Side chains at a nanobody interface with a Sutcliffiella regulator

The target was a helix-turn-helix transcriptional regulator from Sutcliffiella.

Target sequence: MPIKGFTCNLRLMFAEEKMKSPNFTQGKFAKRIGLSTTALSALVTERSLPSFEVAYSIAKELNRPIERIWVKFDDRVEVKESDRV

Starting nanobody, numbered sequentially rather than by an antibody scheme: QVQLVESGGGLVQAGGSLRLSCAASGSISSIIFMGWYRQAPGKERELVAAIILETGRIYYADSVKGRFTISRDNAKNTVYLQMNSLKPEDTAVYYCAAFDTEIDYLYWGQGTQVTVSS

Computed backbone of the complex, before any changes:
Amino acid sequence: MPIKGFTCNLRLMFAEEKMKSPNFTQGKFAKRIGLSTTALSALVTERSLPSFEVAYSIAKELNRPIERIWVKFDDRVEVKESDRV
Amino acid sequence: QVQLVESGGGLVQAGGSLRLSCAASGSISSIIFMGWYRQAPGKERELVAAIILETGRIYYADSVKGRFTISRDNAKNTVYLQMNSLKPEDTAVYYCAAFDTEIDYLYWGQGTQVTVSS
């Protein structure tokens, strides 16, 4: 359920981390970046959007661009190749 | 609470095939991936193949690509591992796993032995 037109890929990205490293947990991830487990859960379940500082920390820790974690669908529908436009 | 039941292991000659099954039961609505891991004596448990249930995206270890195929039956909450062209180095206990993202918990089956003789 998107907030302000964003979808969040954290749930899938954390599943991929868990798949590769079964000892991975959201709790350990939150601790590494100084975020409460409650705050991280709210992001993962799309109940909130992060502040810029939190988004930056998550993106850096996952080594993923912010725009691949939080994707705004409506912005990109027709941009591309009709050239213009 | 999720239970995972593996079946299909056994002893097979090199070059042969086996098909493993893993049926999930219980509170399975929040399971995001299911997959197969294996552990040979003295080695760490390693990913073999997994599938993200909501997207269908599949992952394979490099050592099994082209020989193993993971698949699922949504109606039965069951995943399968078709293992073809088996080699002695595939000998291991194979474990089914299922990840519940809502409680951040990875469930494991009891494991099924696969032994590939030369």

Every structure and outcome here came from computer prediction, with nothing measured at the bench.

We began with Leu106Arg in CDR3, which appeared in the prediction to compromise binding severely. The leucine had rested against the target's Lys18 and Pro22; with arginine, no reliable complex emerged. A positive charge beside that lysine was probably a poor replacement for a hydrophobic contact.

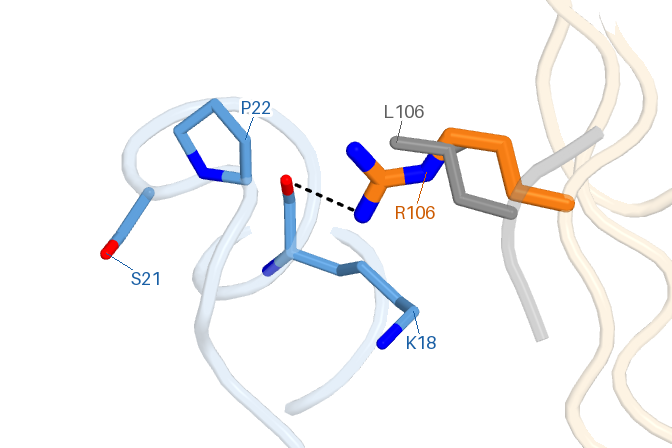
Leu106Arg near target Lys18, Ser21 and Pro22, with the old side chain gray, the new one orange and target residues blue. In every panel, a dashed line is a polar contact in that particular model; the text goes by what most predictions agree on, which may be fewer bonds.

The predicted affinity conferred by Leu106Tyr trailed far behind that of the starting design. Tyrosine kept the contact with target Lys18 but lost Pro22, while the binder's Tyr59 picked up target Lys20. The ring may have been too bulky to settle against the proline.

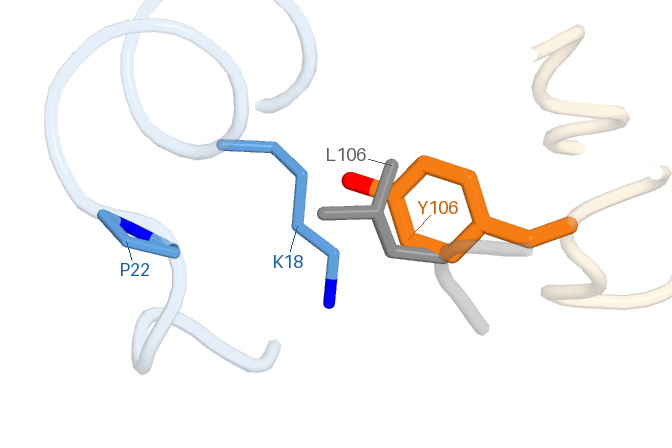
Leu106Tyr with target Lys18 and Pro22.

The Ala50Met variant, altered in CDR2, was predicted to bind much worse. Like alanine, methionine touched target Met19, but the binder's Ile52 no longer did. Several binder side chains surrounded Met19, so a longer one likely crowded the site.

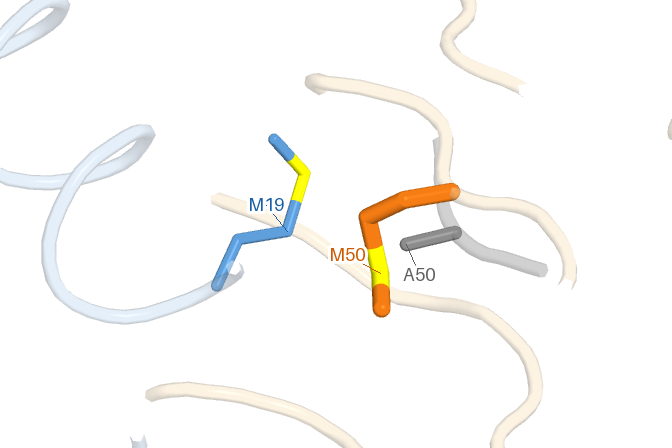
Ala50Met with target Met19.

In round four, Ile32Tyr/Arg57Lys appeared to boost predicted binding, and it became the working design. In CDR1, tyrosine covered the same helical patch as isoleucine: the target's Arg11, Leu12 and Ala15. In CDR2, lysine preserved the salt bridge to target Glu16.

Elsewhere, the binder's Asp104 gained a salt bridge to target Lys18, while its Leu47 left target Met19, its Glu54 lost a salt bridge to target Arg11, and its Thr101 stopped packing against that arginine. The broader ring or the new ion pair may have helped, but we could credit neither substitution individually.

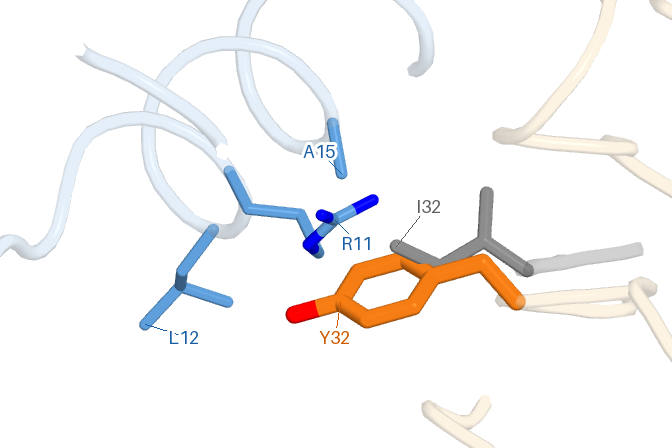
Ile32Tyr with target Arg11, Leu12 and Ala15.

The computed affinity with Asp104Gly, in CDR3, fell short of the working design's. Besides pairing with target Lys18, the aspartate had touched Thr25 and hydrogen-bonded to the backbone of Gln26. Glycine made no lasting contact. The binder's Tyr32, Phe33 and Ile52 also lost their respective contacts with target Arg11, Ala15 and Leu12, although its Phe99 gained Ala15 and its Leu106 gained Lys18. The aspartate seemed to help position the whole nanobody.

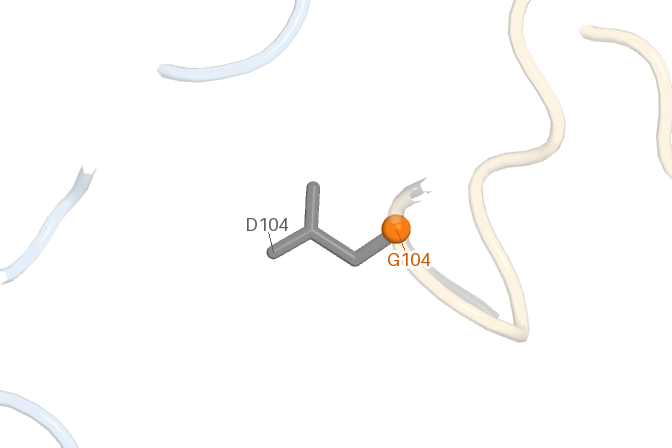
Asp104Gly, with the old binder laid onto the new pose and no target residue close enough to draw.

The Leu106Tyr variant, now built on the working design, was expected to bind much worse. Here leucine had touched only target Pro22, and tyrosine left the model without a dependable arrangement. Both backgrounds thus suggested that this spot suited leucine better than a large ring.

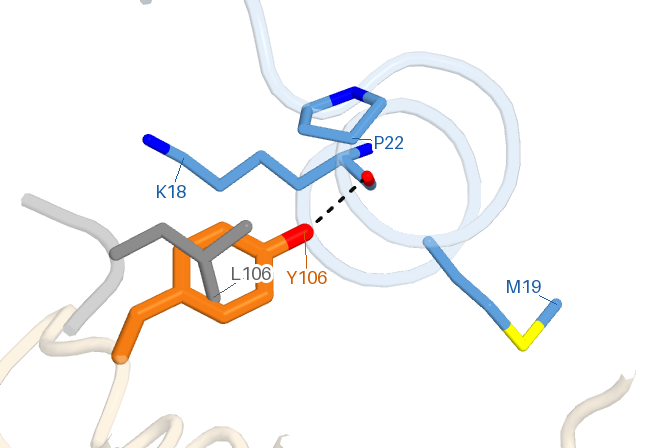
Leu106Tyr with target Lys18, Met19 and Pro22.

According to the model, Tyr59Asn in CDR2 weakened binding sharply. Tyrosine had hydrogen-bonded to target Glu16 and lain against both Glu16 and Met19; asparagine retained only Met19. The salt bridges from the binder's Lys57 and Asp104 disappeared too. Asparagine can form hydrogen bonds, but it presumably lacked the reach and flat surface needed here.

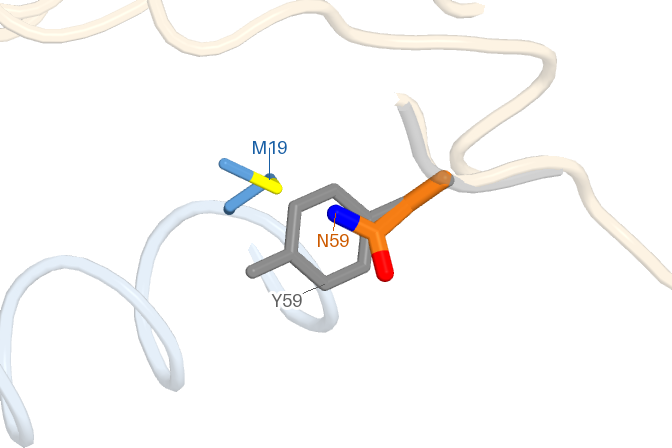
Tyr59Asn with target Met19.

The modelled affinity conferred by Tyr32Pro lay far below that of the working design. Where tyrosine had spanned the target's Arg11, Leu12 and Ala15, proline only grazed Arg11. Contacts gained elsewhere, including a restored salt bridge from the binder's Glu54 to that arginine, did not compensate. Proline offered less surface and may also have distorted CDR1.

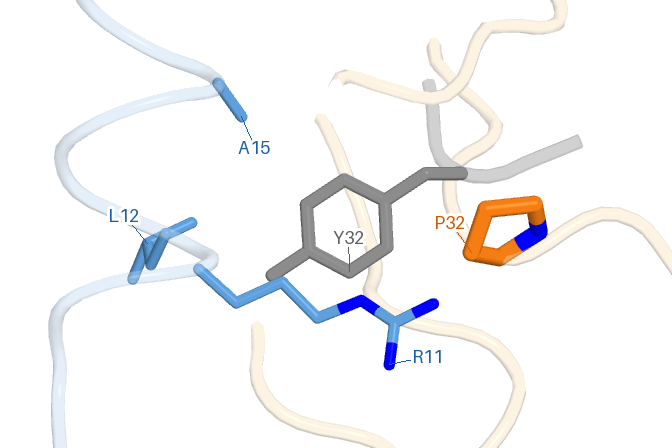
Tyr32Pro with target Arg11, Leu12 and Ala15.

The Phe33His/Leu106Ile variant was predicted to bind far more weakly, and no trustworthy complex formed. Phe33, in CDR1, had lain across the target's Ala15, Lys18 and Met19, while Leu106 had met Pro22. Histidine is more polar than phenylalanine, and isoleucine branches closer to the backbone than leucine, so either could have upset the fit.

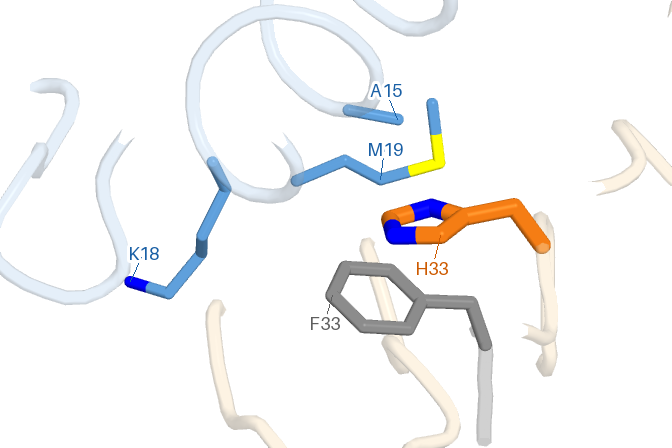
Phe33His with target Ala15, Lys18 and Met19.

In round ten, Asp104Gln appeared to compromise predicted binding severely. Glutamine merely brushed the target's Arg11 and Gln26, giving up the Lys18 salt bridge and the backbone hydrogen bond. The binder's Tyr32, Phe33 and Ile52 lost the same contacts as with glycine. A longer, neutral amide apparently could not stand in for the short acid.

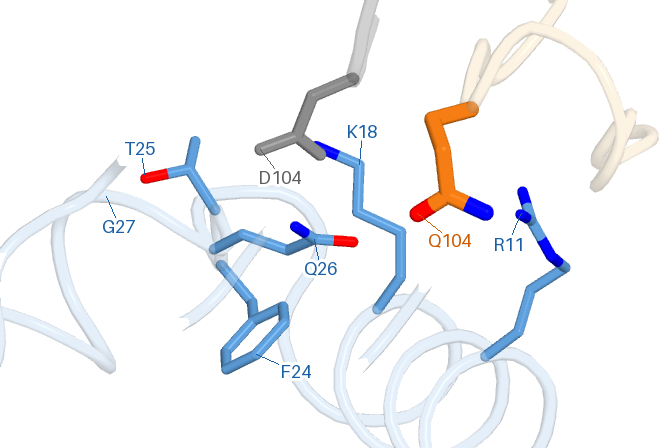
Asp104Gln with target residues including Arg11, Lys18, Thr25 and Gln26.

The expected affinity with Phe99Arg, in CDR3, trailed the working design's by a wide margin. Phenylalanine had leaned on target Lys18, whose long hydrocarbon stem can suit an aromatic ring. Arginine gave no reliable structure of the complex, perhaps because it brought like charges together.

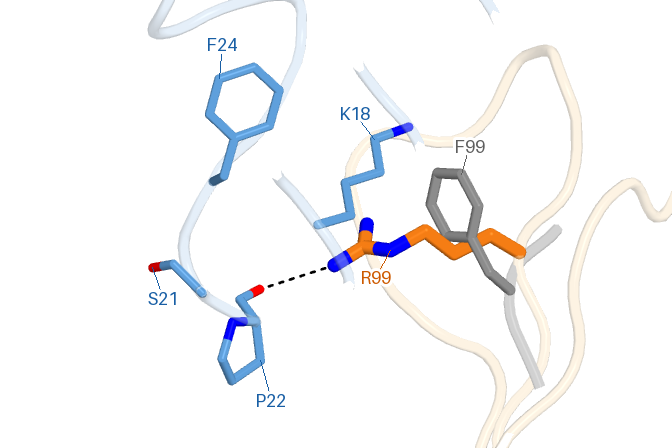
Phe99Arg with target Lys18, Ser21, Pro22 and Phe24.

The Tyr32Pro/Phe33Arg variant was computed to bind much worse, and the model could not place it with confidence. Both CDR1 rings that had covered the target helix from Arg11 to Met19 were gone. Since proline had already caused a large predicted loss alone, this round told us little about the arginine.

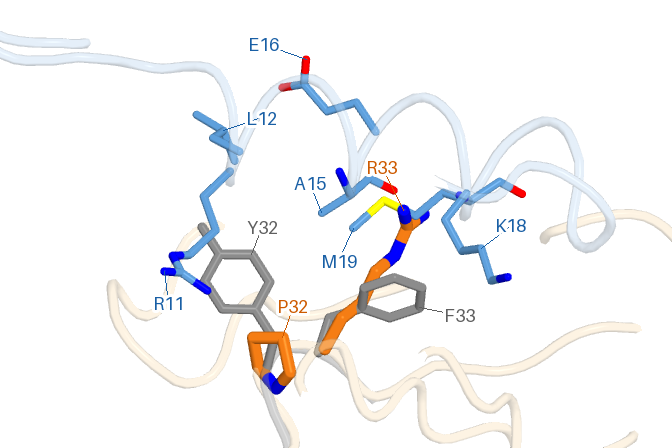
Tyr32Pro/Phe33Arg laid onto the earlier design's pose, with target Arg11, Leu12, Ala15, Glu16, Lys18 and Met19.

By the prediction, Tyr32Met/Phe33Pro greatly impaired binding, again leaving the docking uncertain. The same two rings gave way to a flexible chain and a backbone-constraining residue. Lost packing around target Ala15 or a reshaped loop could have been responsible, and we could not separate the two substitutions.

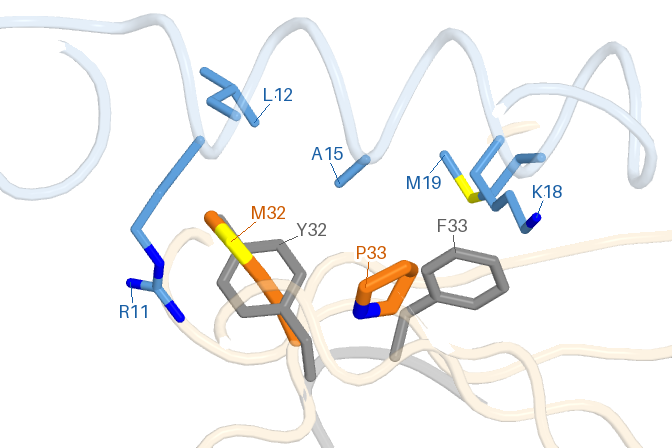
Tyr32Met/Phe33Pro with target Arg11, Leu12, Ala15, Lys18 and Met19.

The predicted affinity conferred by Asp104Arg was far lower than the working design's. Arginine hydrogen-bonded to target Gln26 but could not pair with Lys18, and the binder's Tyr32, Phe33 and Ile52 again shed contacts with the helix. Glycine, glutamine and arginine all lacked the negative charge, which pointed to its importance. The two longer residues may have fared worse than glycine because they also needed room.

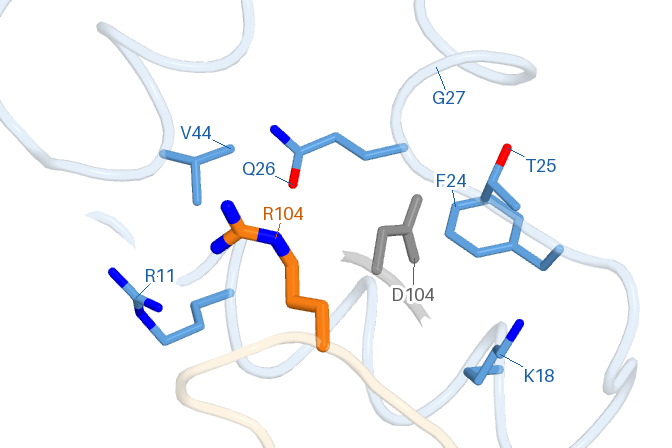
Asp104Arg with target residues including Arg11, Lys18, Thr25 and Gln26.

The Phe33Tyr/Asp104Gly variant was modelled as binding much worse, with no convincing complex. Glycine alone had brought a smaller decline, so the added hydroxyl may have been unwelcome where Phe33 met the target's Ala15, Lys18 and Met19. We did not see the tyrosine on its own, however.

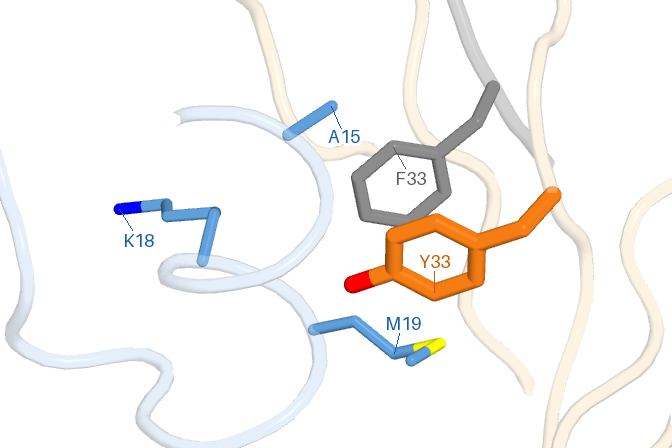
Phe33Tyr with target Ala15, Lys18 and Met19.

In round sixteen, Thr101Asp in CDR3 appeared to strengthen predicted binding, and it was carried forward. Threonine had hydrogen-bonded to target Arg11, and aspartate made that contact a salt bridge. The binder's Glu54 also regained its bridge to Arg11, and its Leu106 touched target Lys18 again. Two carboxylates around one positive side chain plausibly explained the gain.

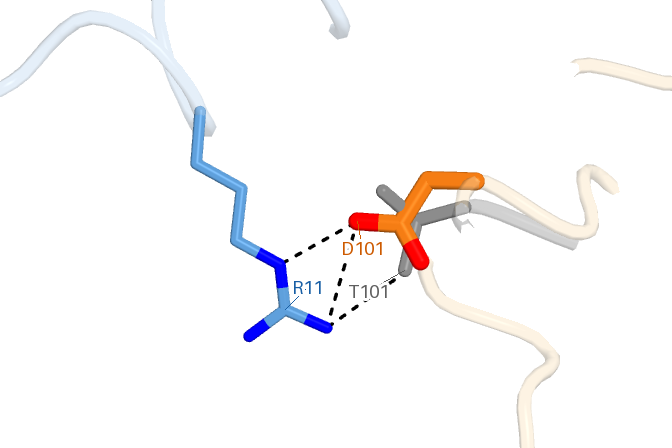
Thr101Asp with target Arg11.

The best design overall therefore carried Ile32Tyr/Arg57Lys/Thr101Asp. It was predicted to bind far better than the starting nanobody, with a confidently modelled interface.

Its sequence was: QVQLVESGGGLVQAGGSLRLSCAASGSISSIYFMGWYRQAPGKERELVAAIILETGKIYYADSVKGRFTISRDNAKNTVYLQMNSLKPEDTAVYYCAAFDDEIDYLYWGQGTQVTVSS

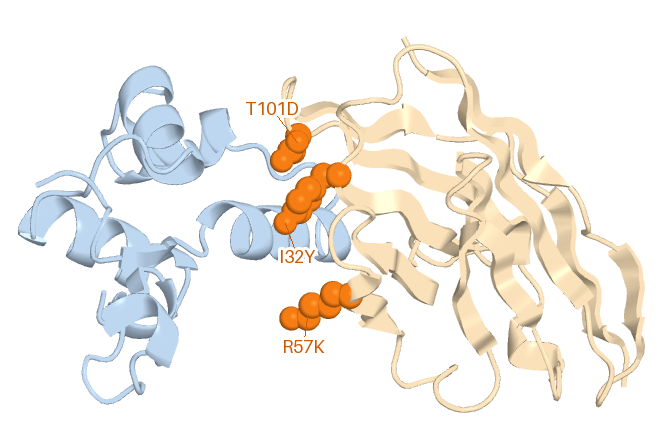
The final complex, with the target pale blue, the binder pale orange and side chains that differ from the start as orange spheres.

So what did this target want? The predictions favored hydrophobic cover for its helix, ringed by complementary charges. On the binder, that meant Tyr32 over target Arg11 and Ala15, Phe33 across target Ala15, Lys18 and Met19, and Phe99 against target Lys18. Around target Met19 sat the binder's small Ala50, its Ile52, and its Tyr37, which hydrogen-bonded to the backbone. Target Pro22 was met by the binder's Leu106 and Trp108.

For the charges, the predictions favored acids at binder positions 54 and 101 for target Arg11, and aspartate at 104 for target Lys18 and the Gln26 backbone. Target Glu16 was served by a positive residue at binder position 57 and the long reach of Tyr59.

They argued against arginine near target Lys18, at binder positions 99, 104 or 106, and against extra bulk at 50 or 106, proline at 32, shortening Tyr59 or removing the acid at 104. Phe33 looked worth keeping too, though it was only ever changed together with another residue.